The target was an OmpR/PhoB-type domain-containing protein from Paenibacillus, possibly a single domain of it: MKINFNSIRILEEVIVGKNLSFHFAGHYIVRNGEVNLLTLTENKLLVFFITNIGKRISIKEIIKYMEKHSLYCSEQNLYVYISRLRKKLENDPKNPEFLINMRPGYIFLLENSNEHTT

The starting design was a minibinder of 64 residues: QSKREIVKQFINLVPVVGDHENAEELKELAKKLKTSKDPKEFQKLLEELRKLLREVLEELIEKN

The predicted pose of the binder on its target:
């Protein structure tokens, strides 16, 4: 018996940008064909951002969400989590295009919201 | 971020839930969001969609 990958994998895949996808059930990102594993904390945080596309999420809201999921999160370690996510998501983590600072927090955007290349 | 672009992004997310029992409710929220012209109604529908989608994704992750 052979497992059909096309329907399940496609349905559990969020296209974030060109050659960039988030596989939330599998806890990984694929960027330019390369698999980047996410920790449990990173995966939960990215789901939170994905479901809030276009909405500024405050640091307090992020901490409350992580606490709801029994994951320790402070302002200090949130900075580390954001940095780690950017290294996996962004072409240049120093100049993010998906996970962007928006005081007093962050906003997540998909590539189509920033696209003007045609 | 334009209203139209945000709706497009959310509509593109709905299929990732597959045959989940709430998939039809997600589709209905997305349809209402596409045609909503009242800013207050738009914002309310968008928050409903965000909450439901997050709940569904979290459930899918938990089962795997």
């Amino acid at each position: 018996m052979k497992i059909n990958f096309n329907s399940i994998r496609i349905l559990e895949e969020v296209i974030v940008g060109k050659n960039l996808s988030f596989h939330f059930a599998g806890h990984y990102i694929v960027r330019n064909g390369e698999v980047n594993l996410l920790t449990l904390t990173e995966n939960k945080l990215l789901v939170f951002f994905i479901t809030n596309i276009g909405k500024r999420i405050s640091i307090k809201e992020i901490i409350k969400y992580m606490e709801k999921h029994s994951l320790y999160c402070s302002e200090q370690n949130l900075y580390v989590y954001i940095s780690r996510l950017r290294k996996k998501l962004e072409n240049d983590p120093k100049n993010p295009e998906f996970l962007i600072n928006m005081r007093p927090g962050y906003i997540f955007l998909l590539e189509n919201s920033n696209e003007h290349t045609t | 971020q334009s209203k139209r672009e945000i709706v497009k992004q959310f509509i593109n997310l709905v299929p990732v839930v597959g045959d989940h029992e709430n998939a039809e409710e997600l589709k209905e929220l997305a349809k209402k969001l596409k045609t909503s012209k009242d800013p207050k109604e738009f914002q309310k529908l968008l928050e409903e969609l965000r909450k439901l989608l997050r709940e569904v994704l979290e459930e899918l992750i938990e089962k795997n």

The site was a largely hydrophobic surface formed by target Val14, Phe24, Val47, Phe48, Ile50, Thr51 and Ile53, bordered by Asn52, Lys55, Tyr65, His69, Leu109 and Leu110. The binder met it mainly with its first helix (Gln9, Phe10, Leu13, Val16) and its third (Glu47 through Ile61). All structures and effects described here are model predictions, untested by experiment. Each variant was compared with the parent sequence, the best design up to that point.

## Variant 1: position 60

With isoleucine in place of Leu60, predicted affinity was much higher. Leu60, in the third helix, had rested against target Phe24, whereas isoleucine met Ala25 and the binder shifted. Binder Arg50 gained hydrogen bonds to the backbone of target Thr51 and Asn52 and escaped the like charge of Lys55. The backbone of binder Ile61 also bonded to target His27. The benefit probably came from this reseating, and the variant became the parent sequence.

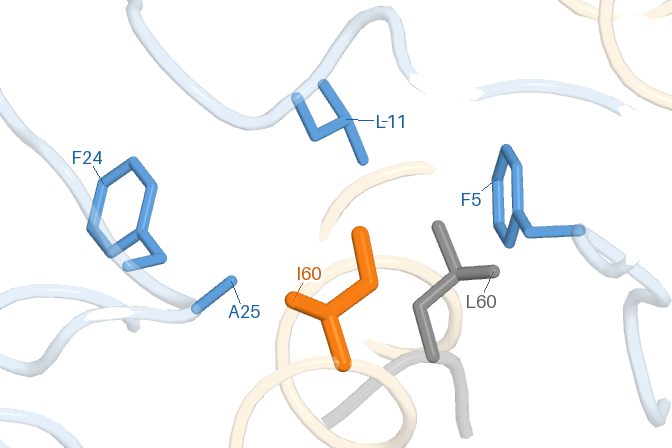
Isoleucine (orange, new) in place of Leu60 (gray, old), with target Phe5, Leu11, Phe24 and Ala25 in blue. Dashes in these pictures mark polar contacts in a single prediction; the description keeps to bonds found in a majority of the models.

## Variant 2: positions 6, 16 and 63

Leucine in place of Ile6, alanine in place of Val16 and asparagine in place of Lys63 gave higher predicted affinity. In the first helix, position 6 moved from target Gly54 to Ile53, a better hydrophobic partner. Position 16 traded glancing contacts with target Ile8 and Ile10 for equally light ones with Val14 and Phe24, while position 63 had no stable contact either way. The binder shifted, adding packing of Glu58 against target Tyr65 and of Glu62 against target Lys44. No single replacement could be credited, and all three were carried forward.

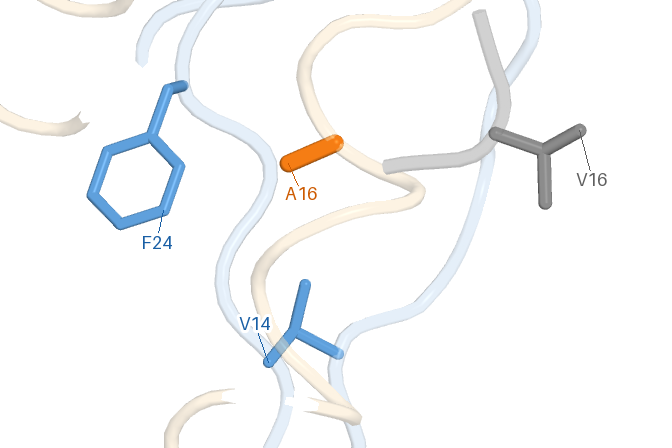
Alanine in place of Val16, with the old binder laid onto the new pose beside target Val14 and Phe24.

## Variant 3: positions 54 and 57

Predicted affinity was far lower with aspartate in place of Arg54 and glycine in place of Leu57. No reliable binding pose emerged. Arg54 had lain against target Phe48, Thr51 and Tyr65 and hydrogen-bonded to Thr51, while Leu57 had covered Phe24 and Val47. Aspartate is short and oppositely charged, and glycine removes the side chain and weakens helices, so either could have been responsible.

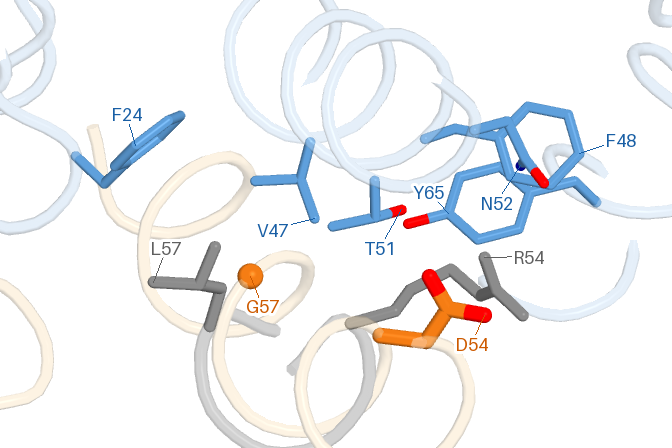
Aspartate in place of Arg54 and glycine in place of Leu57, laid onto the earlier pose near target Phe24, Val47, Phe48, Thr51 and Tyr65.

## Variant 4: positions 1, 10 and 63

Tryptophan in place of both Gln1 and Phe10, with glutamine in place of Asn63, lowered predicted affinity sharply. The complex could not be modelled with confidence. Of the original residues, only Phe10 had held steady contacts, with target Thr51 and Ile53. The larger ring may not have fitted there, although it was not tested alone.

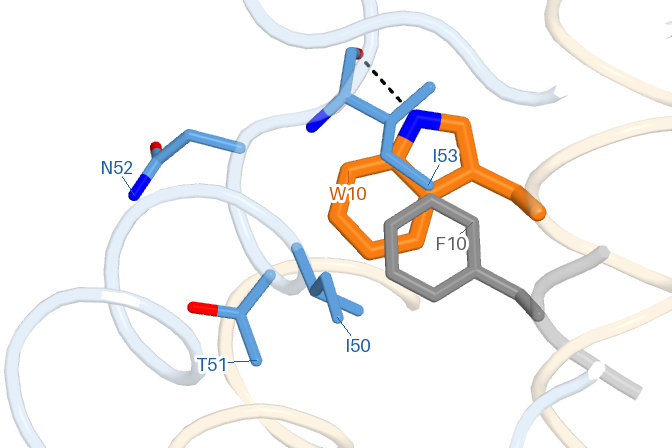
Tryptophan in place of Phe10, with target Ile50, Thr51, Asn52 and Ile53.

## Variant 5: position 58

Phenylalanine in place of Glu58 resulted in lower predicted affinity. The glutamate had hydrogen-bonded to target Tyr65 and His69. The ring touched both and also reached Lys44 and Val47, but could not form those bonds. Wider packing apparently did not compensate at this polar edge.

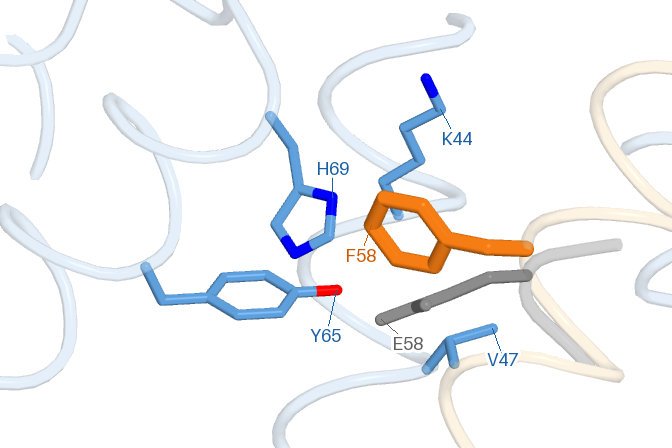
Phenylalanine in place of Glu58, with target Lys44, Val47, Tyr65 and His69.

## Variant 6: positions 50 and 59

With asparagine in place of Arg50 and serine in place of Glu59, predicted affinity fell steeply. The binder had no dependable placement. Glu59 had made no lasting contact, but Arg50 had bonded to the backbone of target Thr51, Asn52 and Ile53. Asparagine was probably too short to do the same.

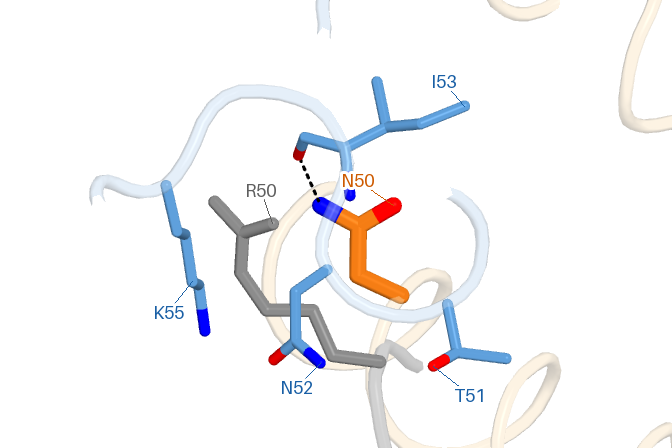
Asparagine in place of Arg50, with target Thr51, Asn52, Ile53 and Lys55.

## Variant 7: positions 6, 19 and 59

Predicted affinity was lower for isoleucine in place of Leu6, serine in place of Asp19 and leucine in place of Glu59. Position 6 slipped from target Ile53 back to Gly54, and loop position 19 stayed clear of the target. Leu59 found new contacts with target Phe5 and Ile8, but the binder moved, parting its Arg54 from target Phe48 and its Glu62 from target Lys44. The new hydrophobic contacts may have favored a poorer pose.

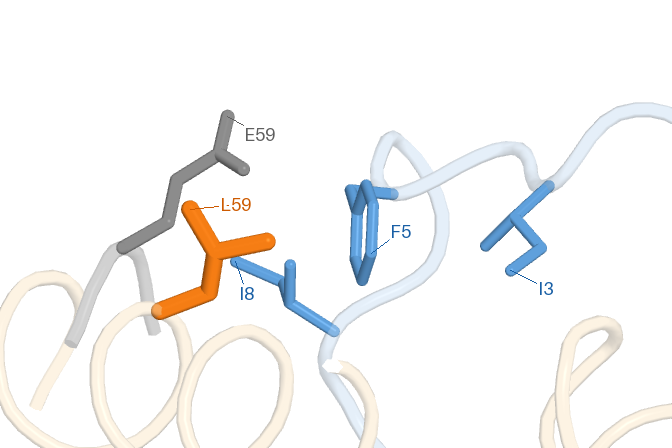
Leucine in place of Glu59, with target Ile3, Phe5 and Ile8.

## Variant 8: position 50

Phenylalanine in place of Arg50 made predicted affinity much lower. The ring packed against target Thr51 and Ile53 but offered no donor to the backbone that arginine had bonded. The pose changed, and binder Phe10 lost its hold on those same residues. This isolated replacement suggested that hydrophobic bulk could not substitute for arginine's hydrogen bonding.

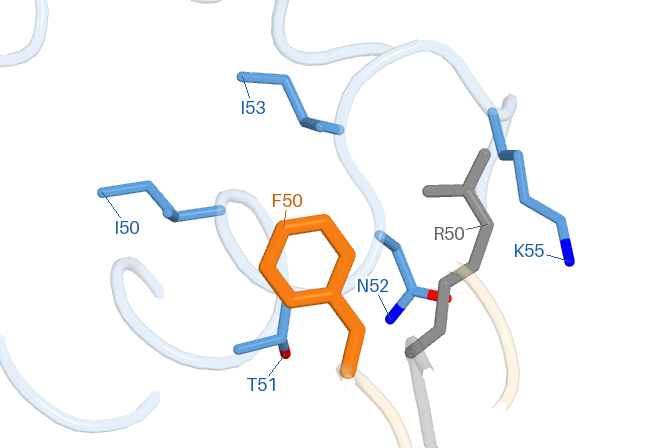
Phenylalanine in place of Arg50, with target Ile50, Thr51, Asn52, Ile53 and Lys55.

## Variant 9: positions 10, 50 and 63

Glutamine in place of Phe10, isoleucine in place of Arg50 and alanine in place of Asn63 left predicted affinity far lower. No convincing complex was obtained. Asn63 had been free of stable contacts, but Phe10 and Arg50 had both engaged the target segment from Thr51 to Ile53. Removing its aromatic cover and its hydrogen-bond donor together was the likely cause.

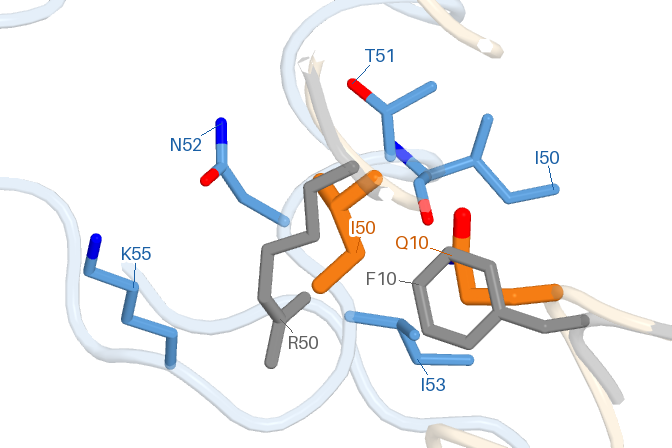
Isoleucine in place of Arg50 and glutamine in place of Phe10, laid onto the earlier pose near target Ile50 to Ile53 and Lys55.

## Variant 10: position 47

A large drop in predicted affinity followed from leucine in place of Glu47. The pose became uncertain. This third-helix glutamate had formed a salt bridge with target Lys55, which leucine cannot do. It may also have offset the repulsion between that lysine and binder Arg50.

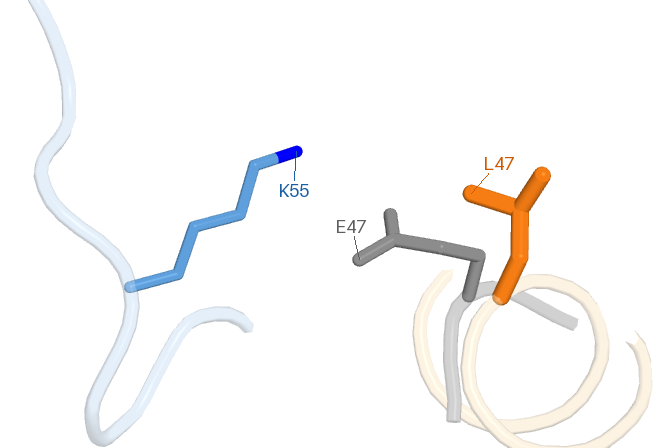
Leucine in place of Glu47, with target Lys55.

## Variant 11: position 50

For tyrosine in place of Arg50, predicted affinity was much lower. The model did not settle on a pose. A single hydroxyl on a rigid ring presumably could not reproduce the bonds that arginine's flexible, multi-donor side chain had made to the target backbone from Thr51 to Ile53.

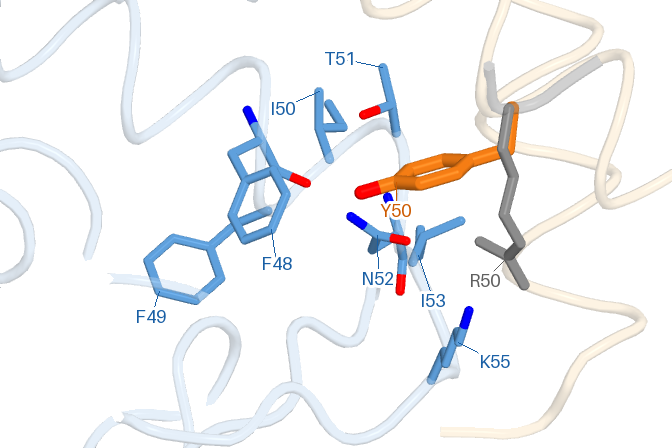
Tyrosine in place of Arg50, with target Phe48 to Ile53 and Lys55.

## Variant 12: position 54

Histidine in place of Arg54 brought far lower predicted affinity. It kept the packing against target Phe48, Thr51 and Tyr65, but its hydrogen bond went to Tyr65 instead of Thr51. Binder Ile61 also lost touch with target His27. These modest changes did not fully explain the size of the loss, though the Thr51 bond or arginine's charge may have mattered.

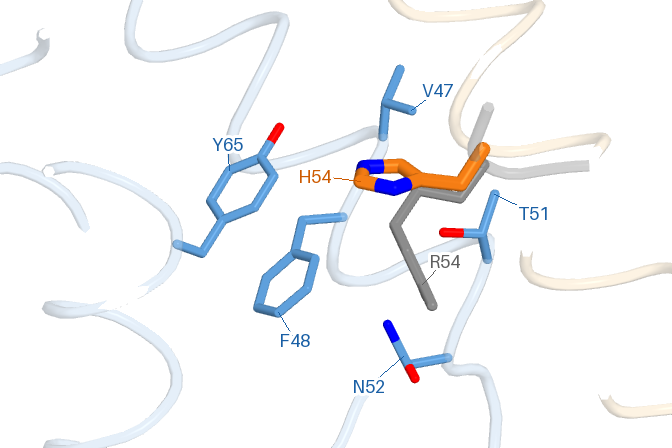
Histidine in place of Arg54, with target Val47, Phe48, Thr51, Asn52 and Tyr65.

## Variant 13: positions 5 and 61

Predicted affinity dropped greatly with isoleucine in place of Glu5 and leucine in place of Ile61. No trustworthy pose remained. Glu5 had no steady partner, whereas Ile61 had nestled among target Phe24, His27, Asn43, Lys44 and Val47. So enclosed a position may be sensitive to side-chain branching, but the two effects were not separated.

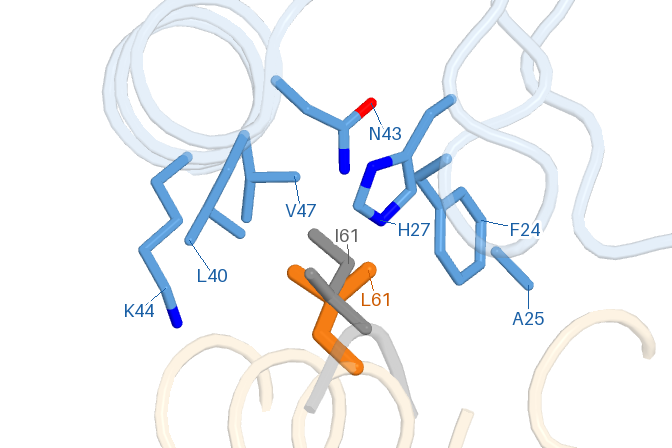
Leucine in place of Ile61, with target Phe24, His27, Asn43, Lys44 and Val47.

## Variant 14: positions 8, 53 and 62

Asparagine in place of Lys8, glutamine in place of Leu53 and serine in place of Glu62 gave much lower predicted affinity. The binder could not be placed reliably. Lys8 had made no persistent contact, Leu53 had packed against target Thr51, and Glu62 had formed a salt bridge with target Lys44. Losing the hydrophobic contact, the charge pair or some helix stability could each have contributed.

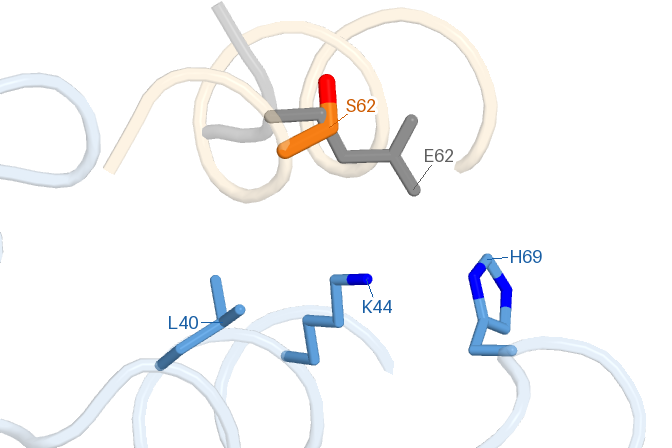
Serine in place of Glu62, laid onto the earlier pose near target Leu40, Lys44 and His69.

## Variant 15: position 1

With methionine in place of Gln1, predicted affinity was higher. The N-terminal glutamine had no stable contact, while methionine brushed target Ile53 and Leu109. Binder Glu62 stopped packing against target Lys44. A flexible nonpolar side chain plausibly suited that hydrophobic rim, although such light contact was only a partial explanation. This variant became the parent sequence.

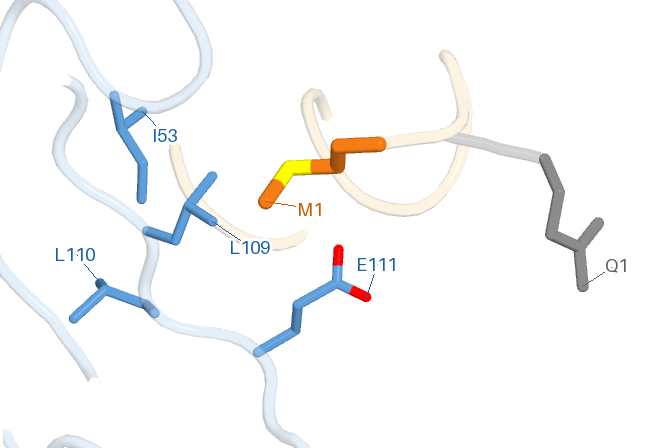
Methionine in place of Gln1, with the old binder laid onto the new pose beside target Ile53, Leu109, Leu110 and Glu111.

## Variant 16: positions 10 and 16

Glutamine in place of Phe10 and histidine in place of Ala16 produced lower predicted affinity. Gln10 exchanged packing against target Ile53 for contact with Thr51 and hydrogen bonds to the backbone of Ile50, Asn52 and Ile53. Position 16 left target Phe24 and only grazed Ile10. In the shifted pose, binder Arg50 lost its bonds to target Thr51 and Asn52 and approached the like charge of Lys55. The new polar contacts apparently did not repay these losses.

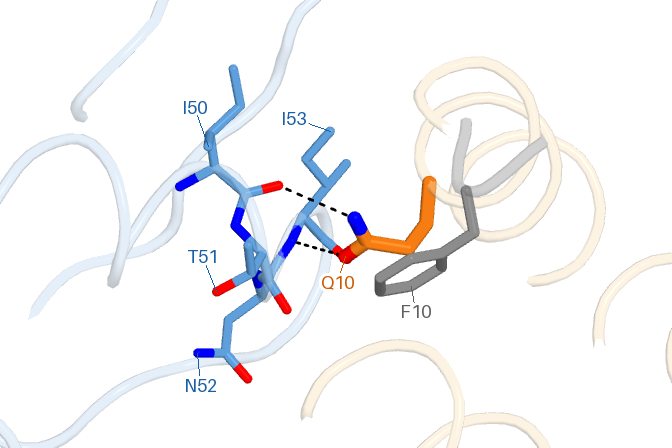
Glutamine in place of Phe10, with target Ile50, Thr51, Asn52 and Ile53.

## Variant 17: positions 57 and 58

Predicted affinity was far lower with isoleucine in place of Leu57 and threonine in place of Glu58. Ile57 still met target Phe24 and Val47, but Thr58 no longer reached Tyr65 or His69. Binder Arg50, Ile60 and Ile61 also lost some packing. The missing hydrogen bonds probably contributed, and adjacent beta-branched residues may have strained the helix.

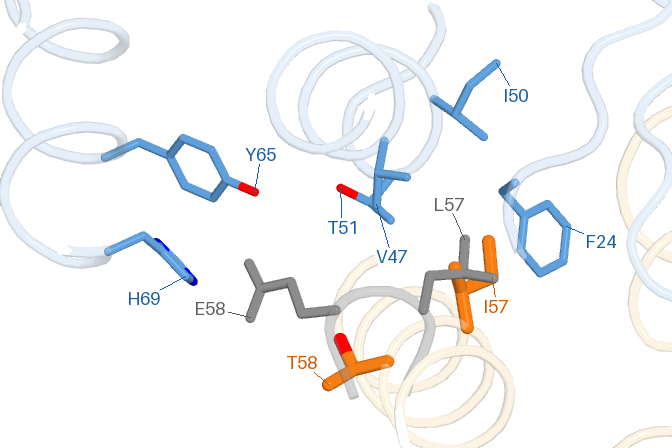
Isoleucine in place of Leu57 and threonine in place of Glu58, with target Phe24, Val47, Tyr65 and His69.

## Variant 18: positions 46 and 57

Alanine in place of Leu46 and phenylalanine in place of Leu57 raised predicted affinity. Position 46 had no steady target contact in either form. Phe57 retained target Phe24 and Val47 and extended to Val14 and Thr51, suggesting a fuller fit to the hydrophobic patch, though it was not tested alone. Binder Met1 and Gln9 gained packing against target Leu109, and Gln9 bonded to the Leu110 backbone. Binder Leu6 left target Ile53, and Arg50 gave up its bonds to target Thr51 and Asn52. Both replacements entered the parent sequence.

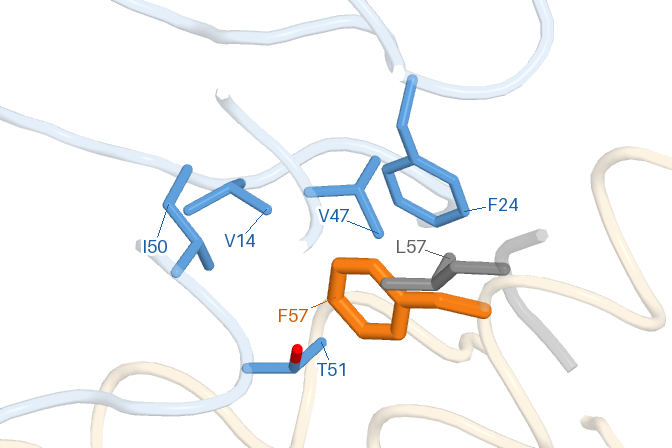
Phenylalanine in place of Leu57, with target Val14, Phe24, Val47, Ile50 and Thr51.

## Variant 19: position 54

Leucine in place of Arg54 led to much lower predicted affinity. Leucine packed more widely, against target Val47, Phe48, Thr51 and Tyr65, and binder Glu58 regained a bond to target His69. However, arginine's hydrogen bond to target Thr51 was gone. As with histidine, the loss of that bond or of the charge seemed to outweigh the packing.

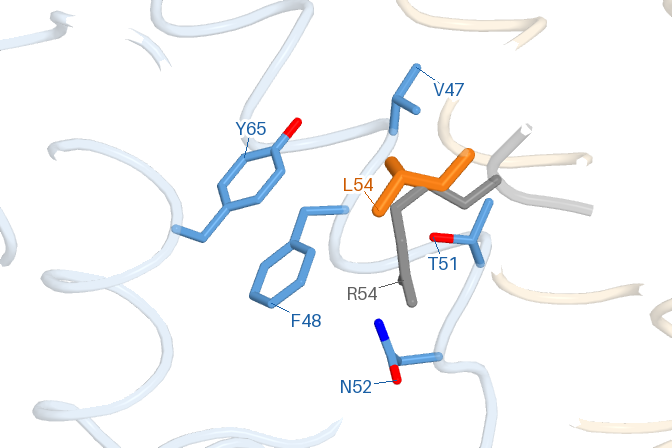
Leucine in place of Arg54, with target Val47, Phe48, Thr51, Asn52 and Tyr65.

## The final design

Variant 18 was the best overall: MSKRELVKQFINLVPAVGDHENAEELKELAKKLKTSKDPKEFQKLAEELRKLLREVFEEIIENN

It differed from the start at Met1, Leu6, Ala16, Ala46, Phe57, Ile60 and Asn63. Its predicted affinity was much higher, and its interface was modelled with confidence.

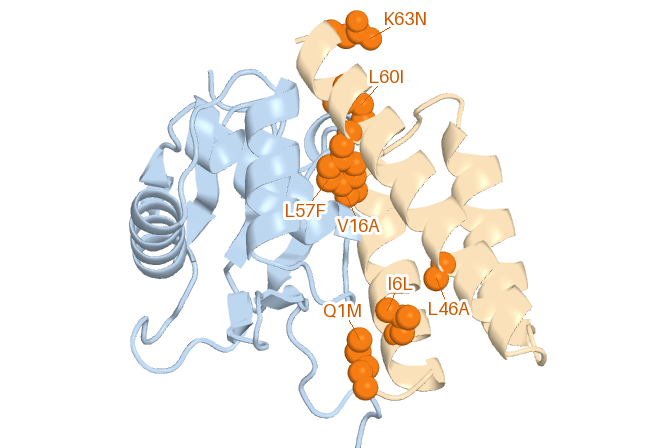
The final complex, with the target pale blue, the binder pale orange and side chains that differ from the start as orange spheres.

## What the predictions favor

The predictions favored a hydrophobic center: binder Phe57 over target Val14, Phe24, Val47 and Thr51, isoleucines at binder positions 60 and 61 beside target Phe24, and binder Phe10 and Leu13 against target Ile53. Binder Met1 and Gln9 extended the interface toward target Leu109 and Leu110. Support for Phe10, Phe57 and Ile61 came from combined replacements, and Leu13 and Gln9 were never varied.

Around this center, the models preferred specific polar side chains: binder Glu47 to pair with target Lys55, Arg50 to bond to the target Ile53 backbone, and Arg54 to bond to target Thr51. Glutamate was also preferred at binder position 58, although its bonds to target Tyr65 and His69 did not persist in the final model. The changes to avoid were hydrophobic, aromatic or shorter replacements at these four positions, which lowered predicted affinity even when they added packing.